# Antibody substitutions against a glyoxalase family protein

The target is a glyoxalase/bleomycin resistance/extradiol dioxygenase family protein.

Target sequence: MNIAHVALWTRSLDAQVQFWETVFGGRSNDRYVSKNRPGFKSHFITLDDGPTIELMTLPGLPSAPSHPEFVGWAHIAINVGSKAQVDSMAAQAQASGSLLSAPRMTGDGFYEAVIADPDGNRIELVGA

Starting Fv, with VH and VL each numbered sequentially: VH: QVQLVESGGGVVQPGGSLRLSCAASGFTFSDYIMHWVRQVPGKGLEWVAIINLGGDEKYYADSVQGRFTISRDNSKKTLFLRMNSLRAEDTAVYYCAKDTDDGVGFGYWGQGTLVTVSS VL: DIQMTQSPSTLSASVGDRVTITCRASQGIFDDLAWYQQKPGKAPKLLIYKASTLQSGVPSRFSGSGSGTEFTLTITSLQPEDFATYYCQQDSYGWTFGQGTKVEIK

Here is the predicted structure of the unmutated complex.
């Protein structure tokens, strides 16, 4: 068994597609427009390896909870290849105001930083 | 020839109710997403509601959520808008509109029916 | 919420003129933009969808362009029947219309 895809809801589908393409070098398929769920639209983002990322929108989506931790899926972690790449991507995220946690070694032995996507979702950048 | 004919408009007191109908012909009604769009006389357009092919998925503008109900009868080729708790700002010409084949834009519109909410 | 802003609000022109109307979205909407023409007492008529695709039966003097946040409707040689109000509408995130642009005879 393997994870086929992970999915997220967004109010800014175009911003999410641009984010995954620009920050992670992902490739998007053509936009899907649903006849069964009026206003539902989606893209799948393919990275070099691992599951695809499904980006979805629907009219009238409620805002995410404002509390930084809540019951549910917390983050996804992306292996970016090296500590140097973690540092580089974290610096870019800091310059754009999207860095949530600076690069550091964790207590369980990972070199990682945390960045925000366009909707404030947490993405861990993991080195080597 | 695609035709959409709205009916059921009129004058109603604030807090009152109306049901609009839209009779469709010239296309396979059950194959298309349908919309209601309104326009205050002399003003711009505001989208109101959408319904899918089977009528089981519906979505509304915030301004009418909880007060209006869109529905359809595919066997009678008719679209409906039931309007409850009407307010002065609901005064408008109401159009039914047929979605395009690819779901972008409103390809055909009826001539509209006027709803006036006044005391 | 997404906002659609048209400019100008009113435009005076003569028959034969080239007319340009712009529509700006408050965030990117890909090419999910439609243009409508409306004459007094009539329903809107779809002119262009997907930013640049002409609806069947619409004269070729109408054209649309743009993507993302900036879109343009152009009439290359204005005709007497083209004096009307024009609306843009996005459908990336629900359905939102611009406030309209009235094209009047000079």

All structures and binding effects here are computed rather than measured, so they may be mistaken.

## CDR-H2 and CDR-L3

Q: VH Asn52 hydrogen-bonds to the backbone of target Asn36 and lies against Asn36 and Pro38, while VH Glu57 only grazes that loop. What do VH N52Q and E57S do together?

A: Predicted affinity is lower, so the starting design remains the running best. Both new residues touch target Pro38, but the hydrogen bond is gone. Glutamine may be too long to place its amide there, although the paired substitutions leave the cause open.

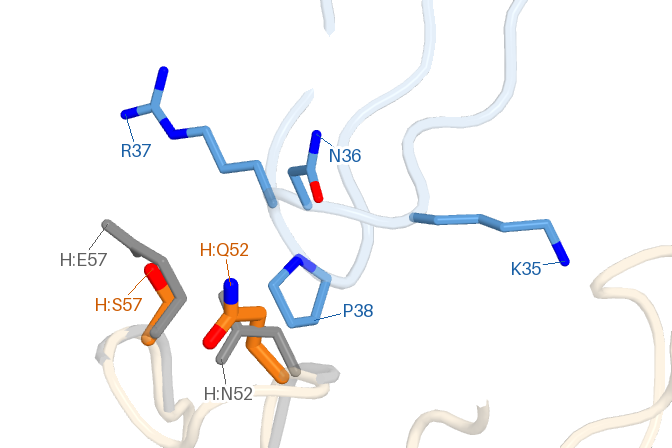
VH N52Q and E57S near target Asn36, Arg37 and Pro38, with old side chains gray, new ones orange and target residues blue. Only one of the repeated predictions is pictured each time, with dashes for its possible hydrogen bonds; some don't hold up in repeat predictions, and the text doesn't count them.

Q: The next candidate combines VH N52H with VH Y59W. Asn52 holds the target's Asn36 backbone, and Tyr59 has no consistent contact. How do these rings fare?

A: They are predicted to diminish binding greatly and are dropped. The complex cannot be modelled with confidence, so contacts offer no explanation.

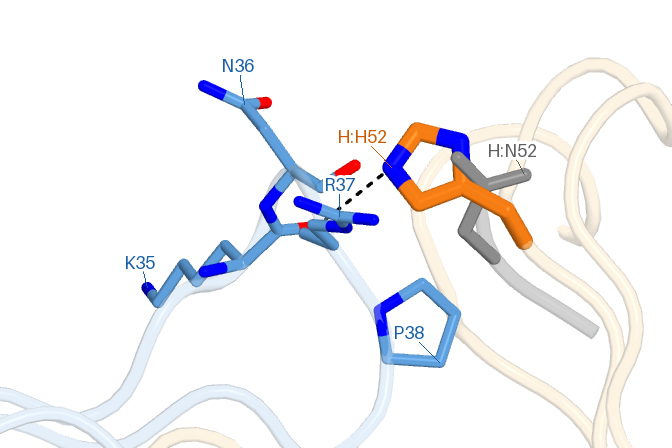
VH N52H beside target Lys35, Asn36, Arg37 and Pro38.

Q: VL Tyr93 rests against target Arg11, Ser12 and Leu13, and hydrogen-bonds to the Leu13 and Asp14 backbone and the Asp14 side chain. What follows from VL Y93W?

A: Predicted affinity is higher, and this candidate becomes the running best. Trp93 contacts target Arg11 and Gly60 and hydrogen-bonds to the Leu58 backbone. The backbones of VL Ile29 and Phe30 now bond to target Asp14, while VL Asp31 loses its salt bridge to target Arg31. The larger indole probably helps by spanning neighboring target loops as CDR-L1 takes over at Asp14.

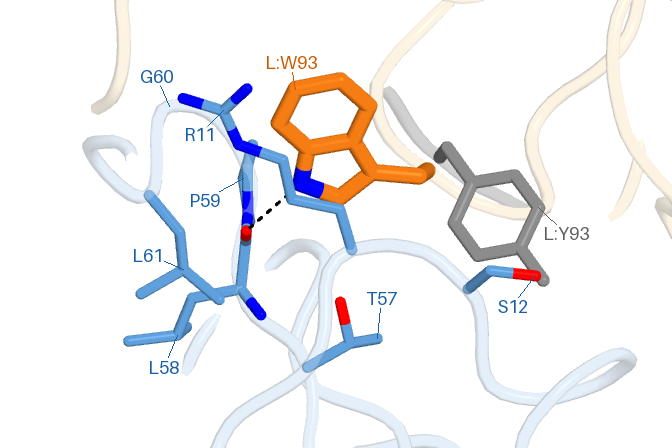
VL Y93W among target Arg11, Ser12, Leu58, Pro59 and Gly60.

Q: In this running best, VH Tyr59 lies against target Pro38 and Pro59, and VH Asn52 still bonds to the target's Asn36 backbone. What happens with VH N52D and Y59D?

A: Predicted affinity falls sharply, and neither is kept. Asp52 retains contact with target Pro38 but loses the hydrogen bond, and Asp59 merely brushes target Pro59. Aspartate lacks asparagine's side-chain donor, and prolines offer its charge no partner, so either substitution could contribute.

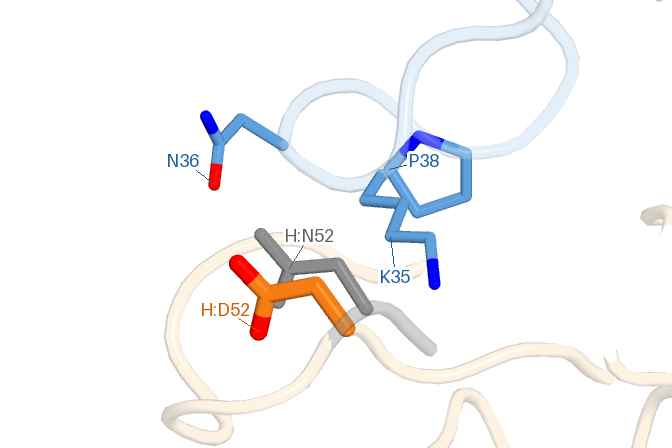
VH N52D beside target Lys35, Asn36 and Pro38.

## CDR-L1, CDR-H1 and CDR-L3

Q: VL Gln27 hydrogen-bonds to the backbone of target Arg11. How does VL Q27D compare?

A: It is predicted to diminish binding, so Gln27 stays. Asp27 bonds to target Ser12 instead. The longer, neutral amide seems better suited to reaching the Arg11 backbone.

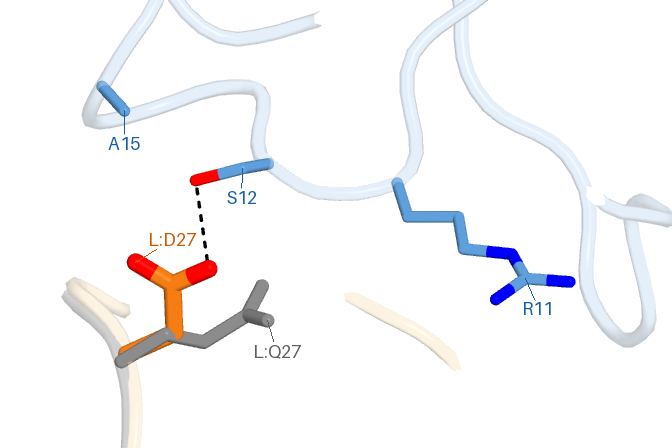
VL Q27D near target Arg11, Ser12 and Ala15.

Q: VH Asp31 makes only glancing contact with target Lys35. What is the effect of VH D31I?

A: Predicted affinity is essentially unchanged, and the substitution is not adopted. Ile31 finds no lasting partner, which suggests that this position lies outside the working interface.

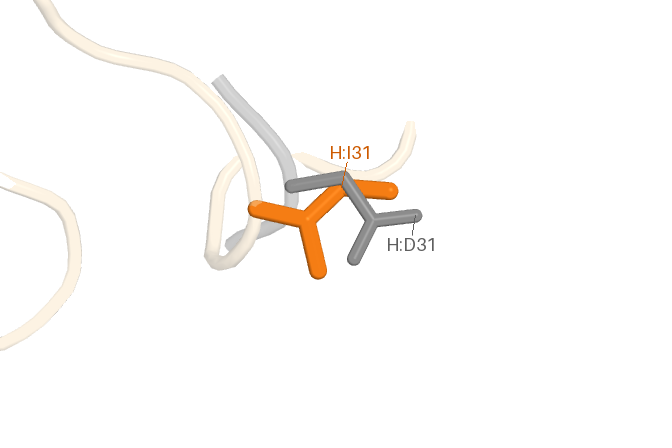
VH D31I, with no target residue close enough to be drawn.

Q: VL Phe30 touches target Leu13, Asp14, Val17 and Arg31, and its backbone bonds to Asp14. VL Trp93 meets target Arg11, Leu58 and Gly60. What do VL F30Y and W93Y bring?

A: Predicted affinity is far lower, and the running best stands. Tyr30 gains a hydrogen bond to target His43 but leaves Leu13 and Val17, and CDR-L1 loses its backbone bonds to Asp14. Tyr93 recovers its original contacts. Reversing Y93W probably explains some of the loss; the hydroxyl at VL position 30 may add to it by drawing the ring off a nonpolar patch.

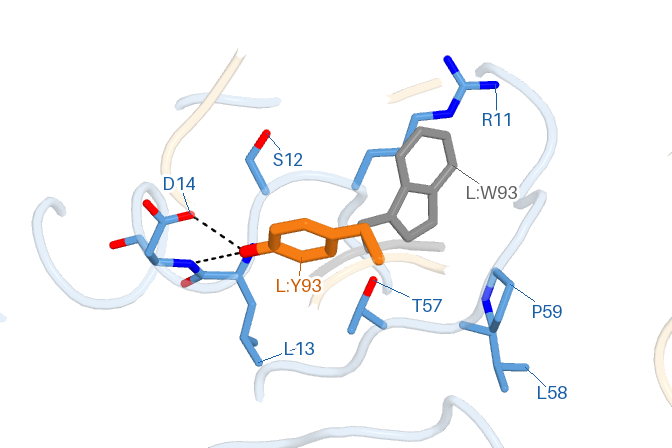
VL W93Y among target Arg11, Ser12, Leu13, Asp14 and Thr57.

Q: VL Asp32 forms a salt bridge with target Arg31. What does VL D32L do?

A: It is predicted to boost binding and joins the running best. Leu32 nestles against target Arg31 and Lys41, whose long hydrocarbon stems plausibly suit a nonpolar neighbor. VL Lys50 also no longer sits near the like charge of target Arg31, which may help. Farther away, VH Glu57 gains a salt bridge to target Arg37, and VL Gln27 a hydrogen bond to target Ser12.

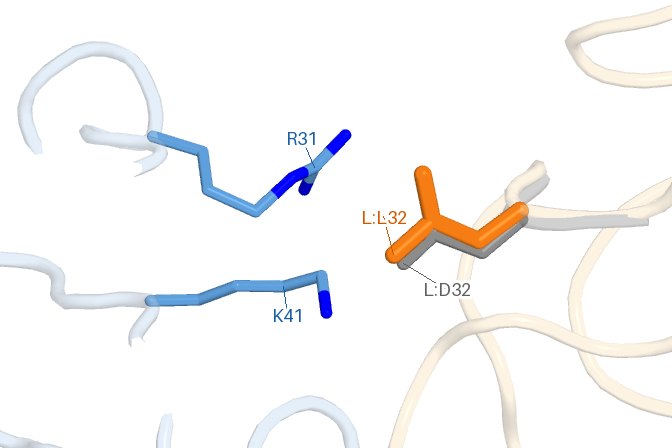
VL D32L beside target Arg31 and Lys41.

## Around the target's Pro38 and Pro59 loops

Q: VH Ile50 sits against target Pro38. How does a candidate with VH I50Y fare?

A: Predicted affinity drops steeply, so Ile50 is retained. No reliable arrangement of the complex emerges. Tyrosine may be too bulky for the space beside Pro38, but there are no contacts to confirm this.

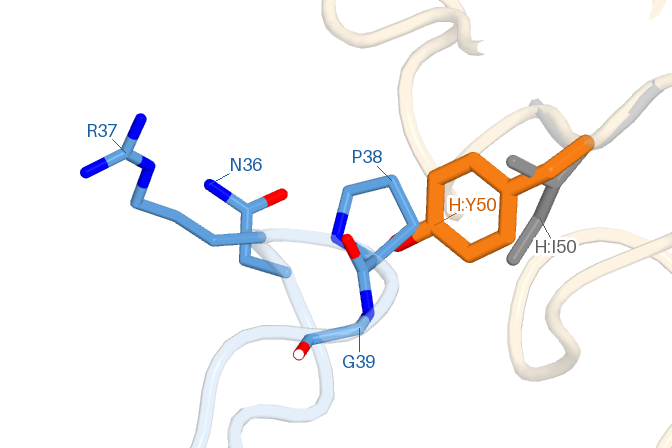
VH I50Y laid onto the earlier design's pose, near target Asn36, Arg37, Pro38 and Gly39.

Q: VH Tyr59 contacts target Pro38 and Pro59. What does VH Y59D do on its own?

A: It is predicted to diminish binding greatly and is discarded. Asp59 only skims target Pro59, and nearby VH Glu57 loses its salt bridge to target Arg37. A carboxylate is probably costly beside these nonpolar rings. This substitution may also account for much of the earlier loss when paired with N52D.

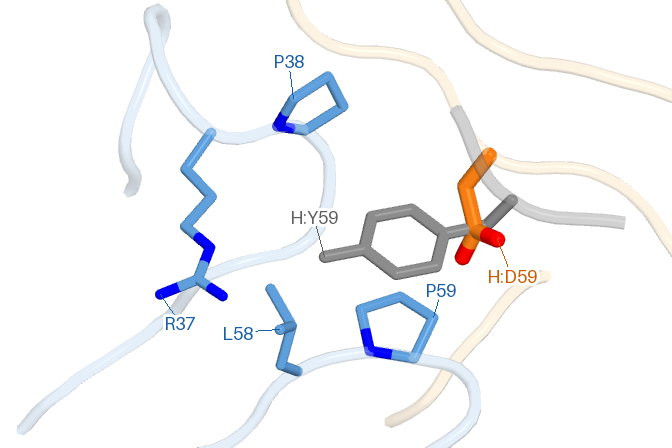
VH Y59D near target Arg37, Pro38, Leu58 and Pro59.

Q: VH Glu57 touches target Arg37 and Pro38 and forms a salt bridge with Arg37, while VL Gly94 has no regular contact. What comes of VH E57N with VL G94N?

A: The pair gives higher predicted affinity, and both enter the running best. VH Asn57 hydrogen-bonds to the backbone of target Asn36, and VL Asn94 to that of target Gly60. VH Asn52 adds a bond to the target's Asn36 side chain, and VH Tyr59 reaches target Leu58. Short amides appear to suit these exposed loop backbones, though neither substitution can be credited alone.

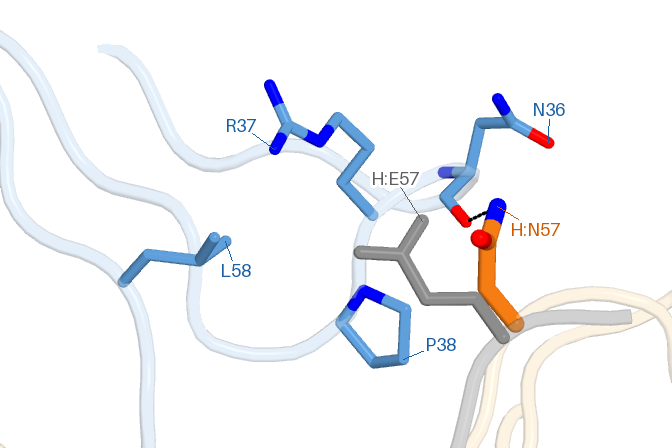
VH E57N near target Asn36, Arg37, Pro38 and Leu58.

Q: With VH Asn57 now bonded to the target's Asn36 backbone, what does VH N57I change?

A: Predicted affinity stays about level, and Asn57 remains. Ile57 gives up the hydrogen bond and leans on target Arg37 and Pro38. Nonpolar contact may compensate, or the bond may contribute little in the first place.

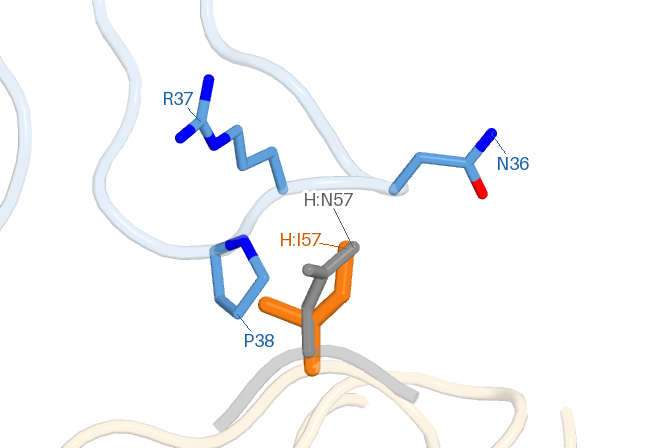
VH N57I beside target Asn36, Arg37 and Pro38.

## The VL loops and VH position 59

Q: In the running best, VL Asp31 again forms a salt bridge with target Arg31. What is the result of VL D31W?

A: Predicted affinity is much lower, so Asp31 is kept. Trp31 makes no stable contact, and VL Leu32 parts from target Lys41. Since the Y93W candidate advanced despite losing this same bridge, the bulky ring probably does additional harm by disturbing its neighbors.

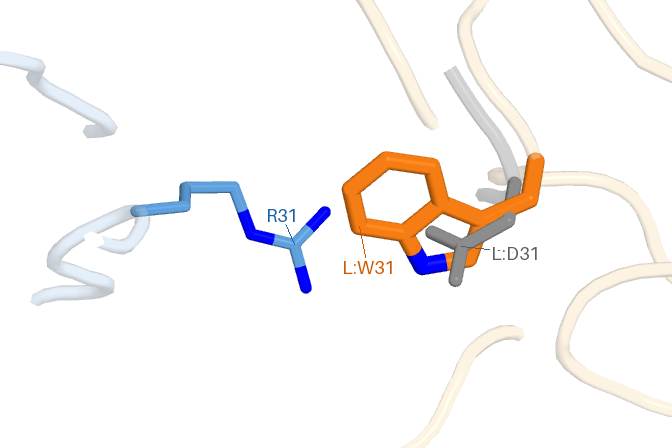
VL D31W beside target Arg31.

Q: VL Gln27 hydrogen-bonds to target Ser12 and the Arg11 backbone, and VL Asn94 to the target's Gly60 backbone. How do VL Q27H and N94A compare?

A: Together they are predicted to diminish binding, and neither is carried forward. His27 only grazes target Ser12, and Ala94 scarcely reaches target Pro59. The missing hydrogen bonds are the likely cause, but each position's share is unknown.

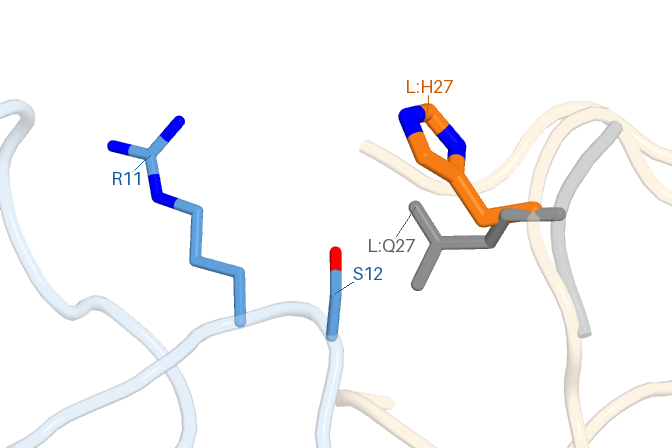
VL Q27H near target Arg11 and Ser12.

Q: VH Tyr59 now lies across target Pro38, Leu58 and Pro59. What happens with VH Y59V?

A: Predicted affinity hardly moves, and the running best keeps Tyr59. Valine makes only faint contact with the prolines, so the ring's packing appears dispensable. The penalty for aspartate here therefore more likely reflects its charge than its small size.

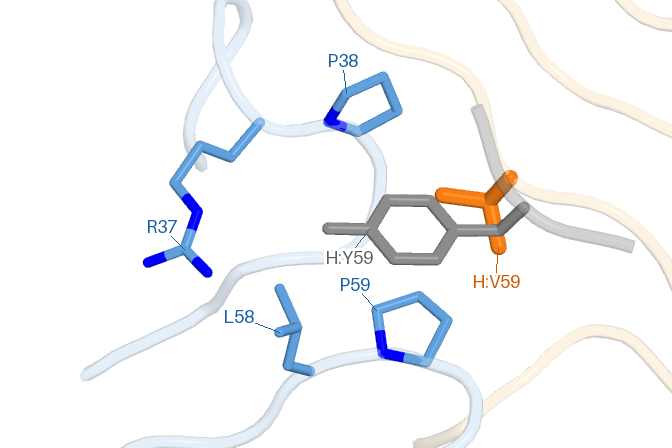
VH Y59V near target Arg37, Pro38, Leu58 and Pro59.

Q: VL Gly28 lightly touches target Asp14, and the backbone of VL Ile29 hydrogen-bonds to it. What do VL G28K and I29F do?

A: Predicted affinity is far lower, and both are left out. Lys28 finds no steady partner, Phe29 loses the backbone bond, and VL Phe30 comes away from target Leu13, Val17 and Arg31. Replacing a flexible glycine, enlarging its neighbor, or both may reshape CDR-L1.

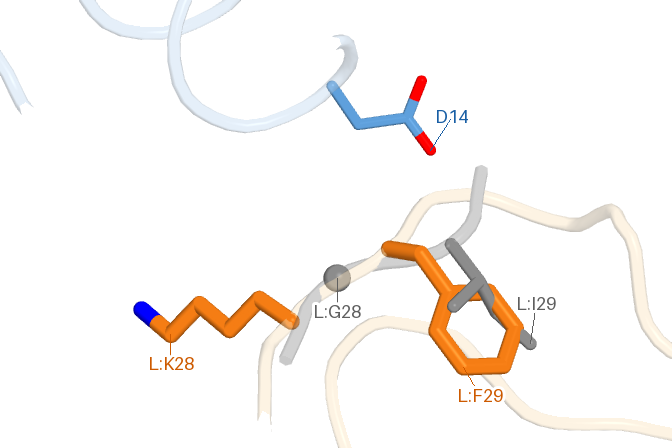
VL G28K and I29F near target Asp14.

## The whole interface

The overall best design carries VH E57N and VL D32L, Y93W and G94N. Its predicted affinity is far higher than the starting design's, and its interface is modelled with confidence.

Final Fv: VH: QVQLVESGGGVVQPGGSLRLSCAASGFTFSDYIMHWVRQVPGKGLEWVAIINLGGDNKYYADSVQGRFTISRDNSKKTLFLRMNSLRAEDTAVYYCAKDTDDGVGFGYWGQGTLVTVSS VL: DIQMTQSPSTLSASVGDRVTITCRASQGIFDLLAWYQQKPGKAPKLLIYKASTLQSGVPSRFSGSGSGTEFTLTITSLQPEDFATYYCQQDSWNWTFGQGTKVEIK

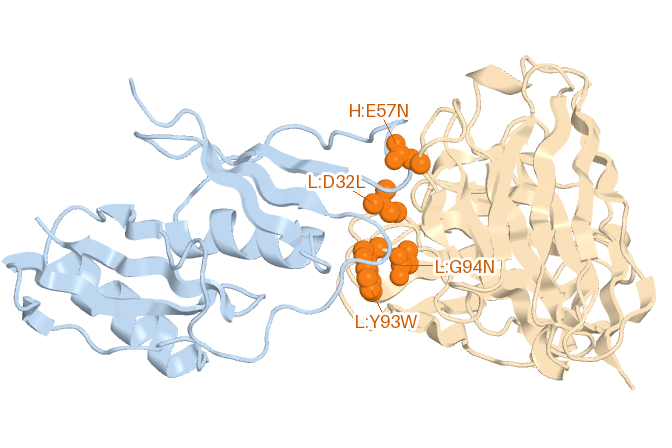
The final complex, with the target pale blue, the binder pale orange and side chains that differ from the start as orange spheres.

In CDR-L1, the predictions favor nonpolar side chains at VL Phe30, against target Leu13 and Val17, and at VL Leu32, against target Arg31 and Lys41. Around them they favor the long amide of VL Gln27, the acid of VL Asp31, and a Gly28–Ile29 stretch that presents backbone to target Asp14.

In CDR-L3, they favor a large aromatic at VL Trp93 and probably a short amide at VL Asn94, both bonding to the target's Leu58–Gly60 backbone. VL Asp91 pairs with target Lys41 and VL Trp95 covers target Gly39 and Pro59, though neither is varied.

In VH, they favor the aliphatic Ile50 against target Pro38 and the amide of Asn52 at target Asn36, although Asn52 is never changed alone. VH position 57 accepts asparagine or isoleucine, and position 59 tyrosine or valine.

The predictions disfavor aspartate at VH 59 or VL 27, bulky rings at VH 50 or VL 31, and substitutions that pull VL Phe30 off its nonpolar patch.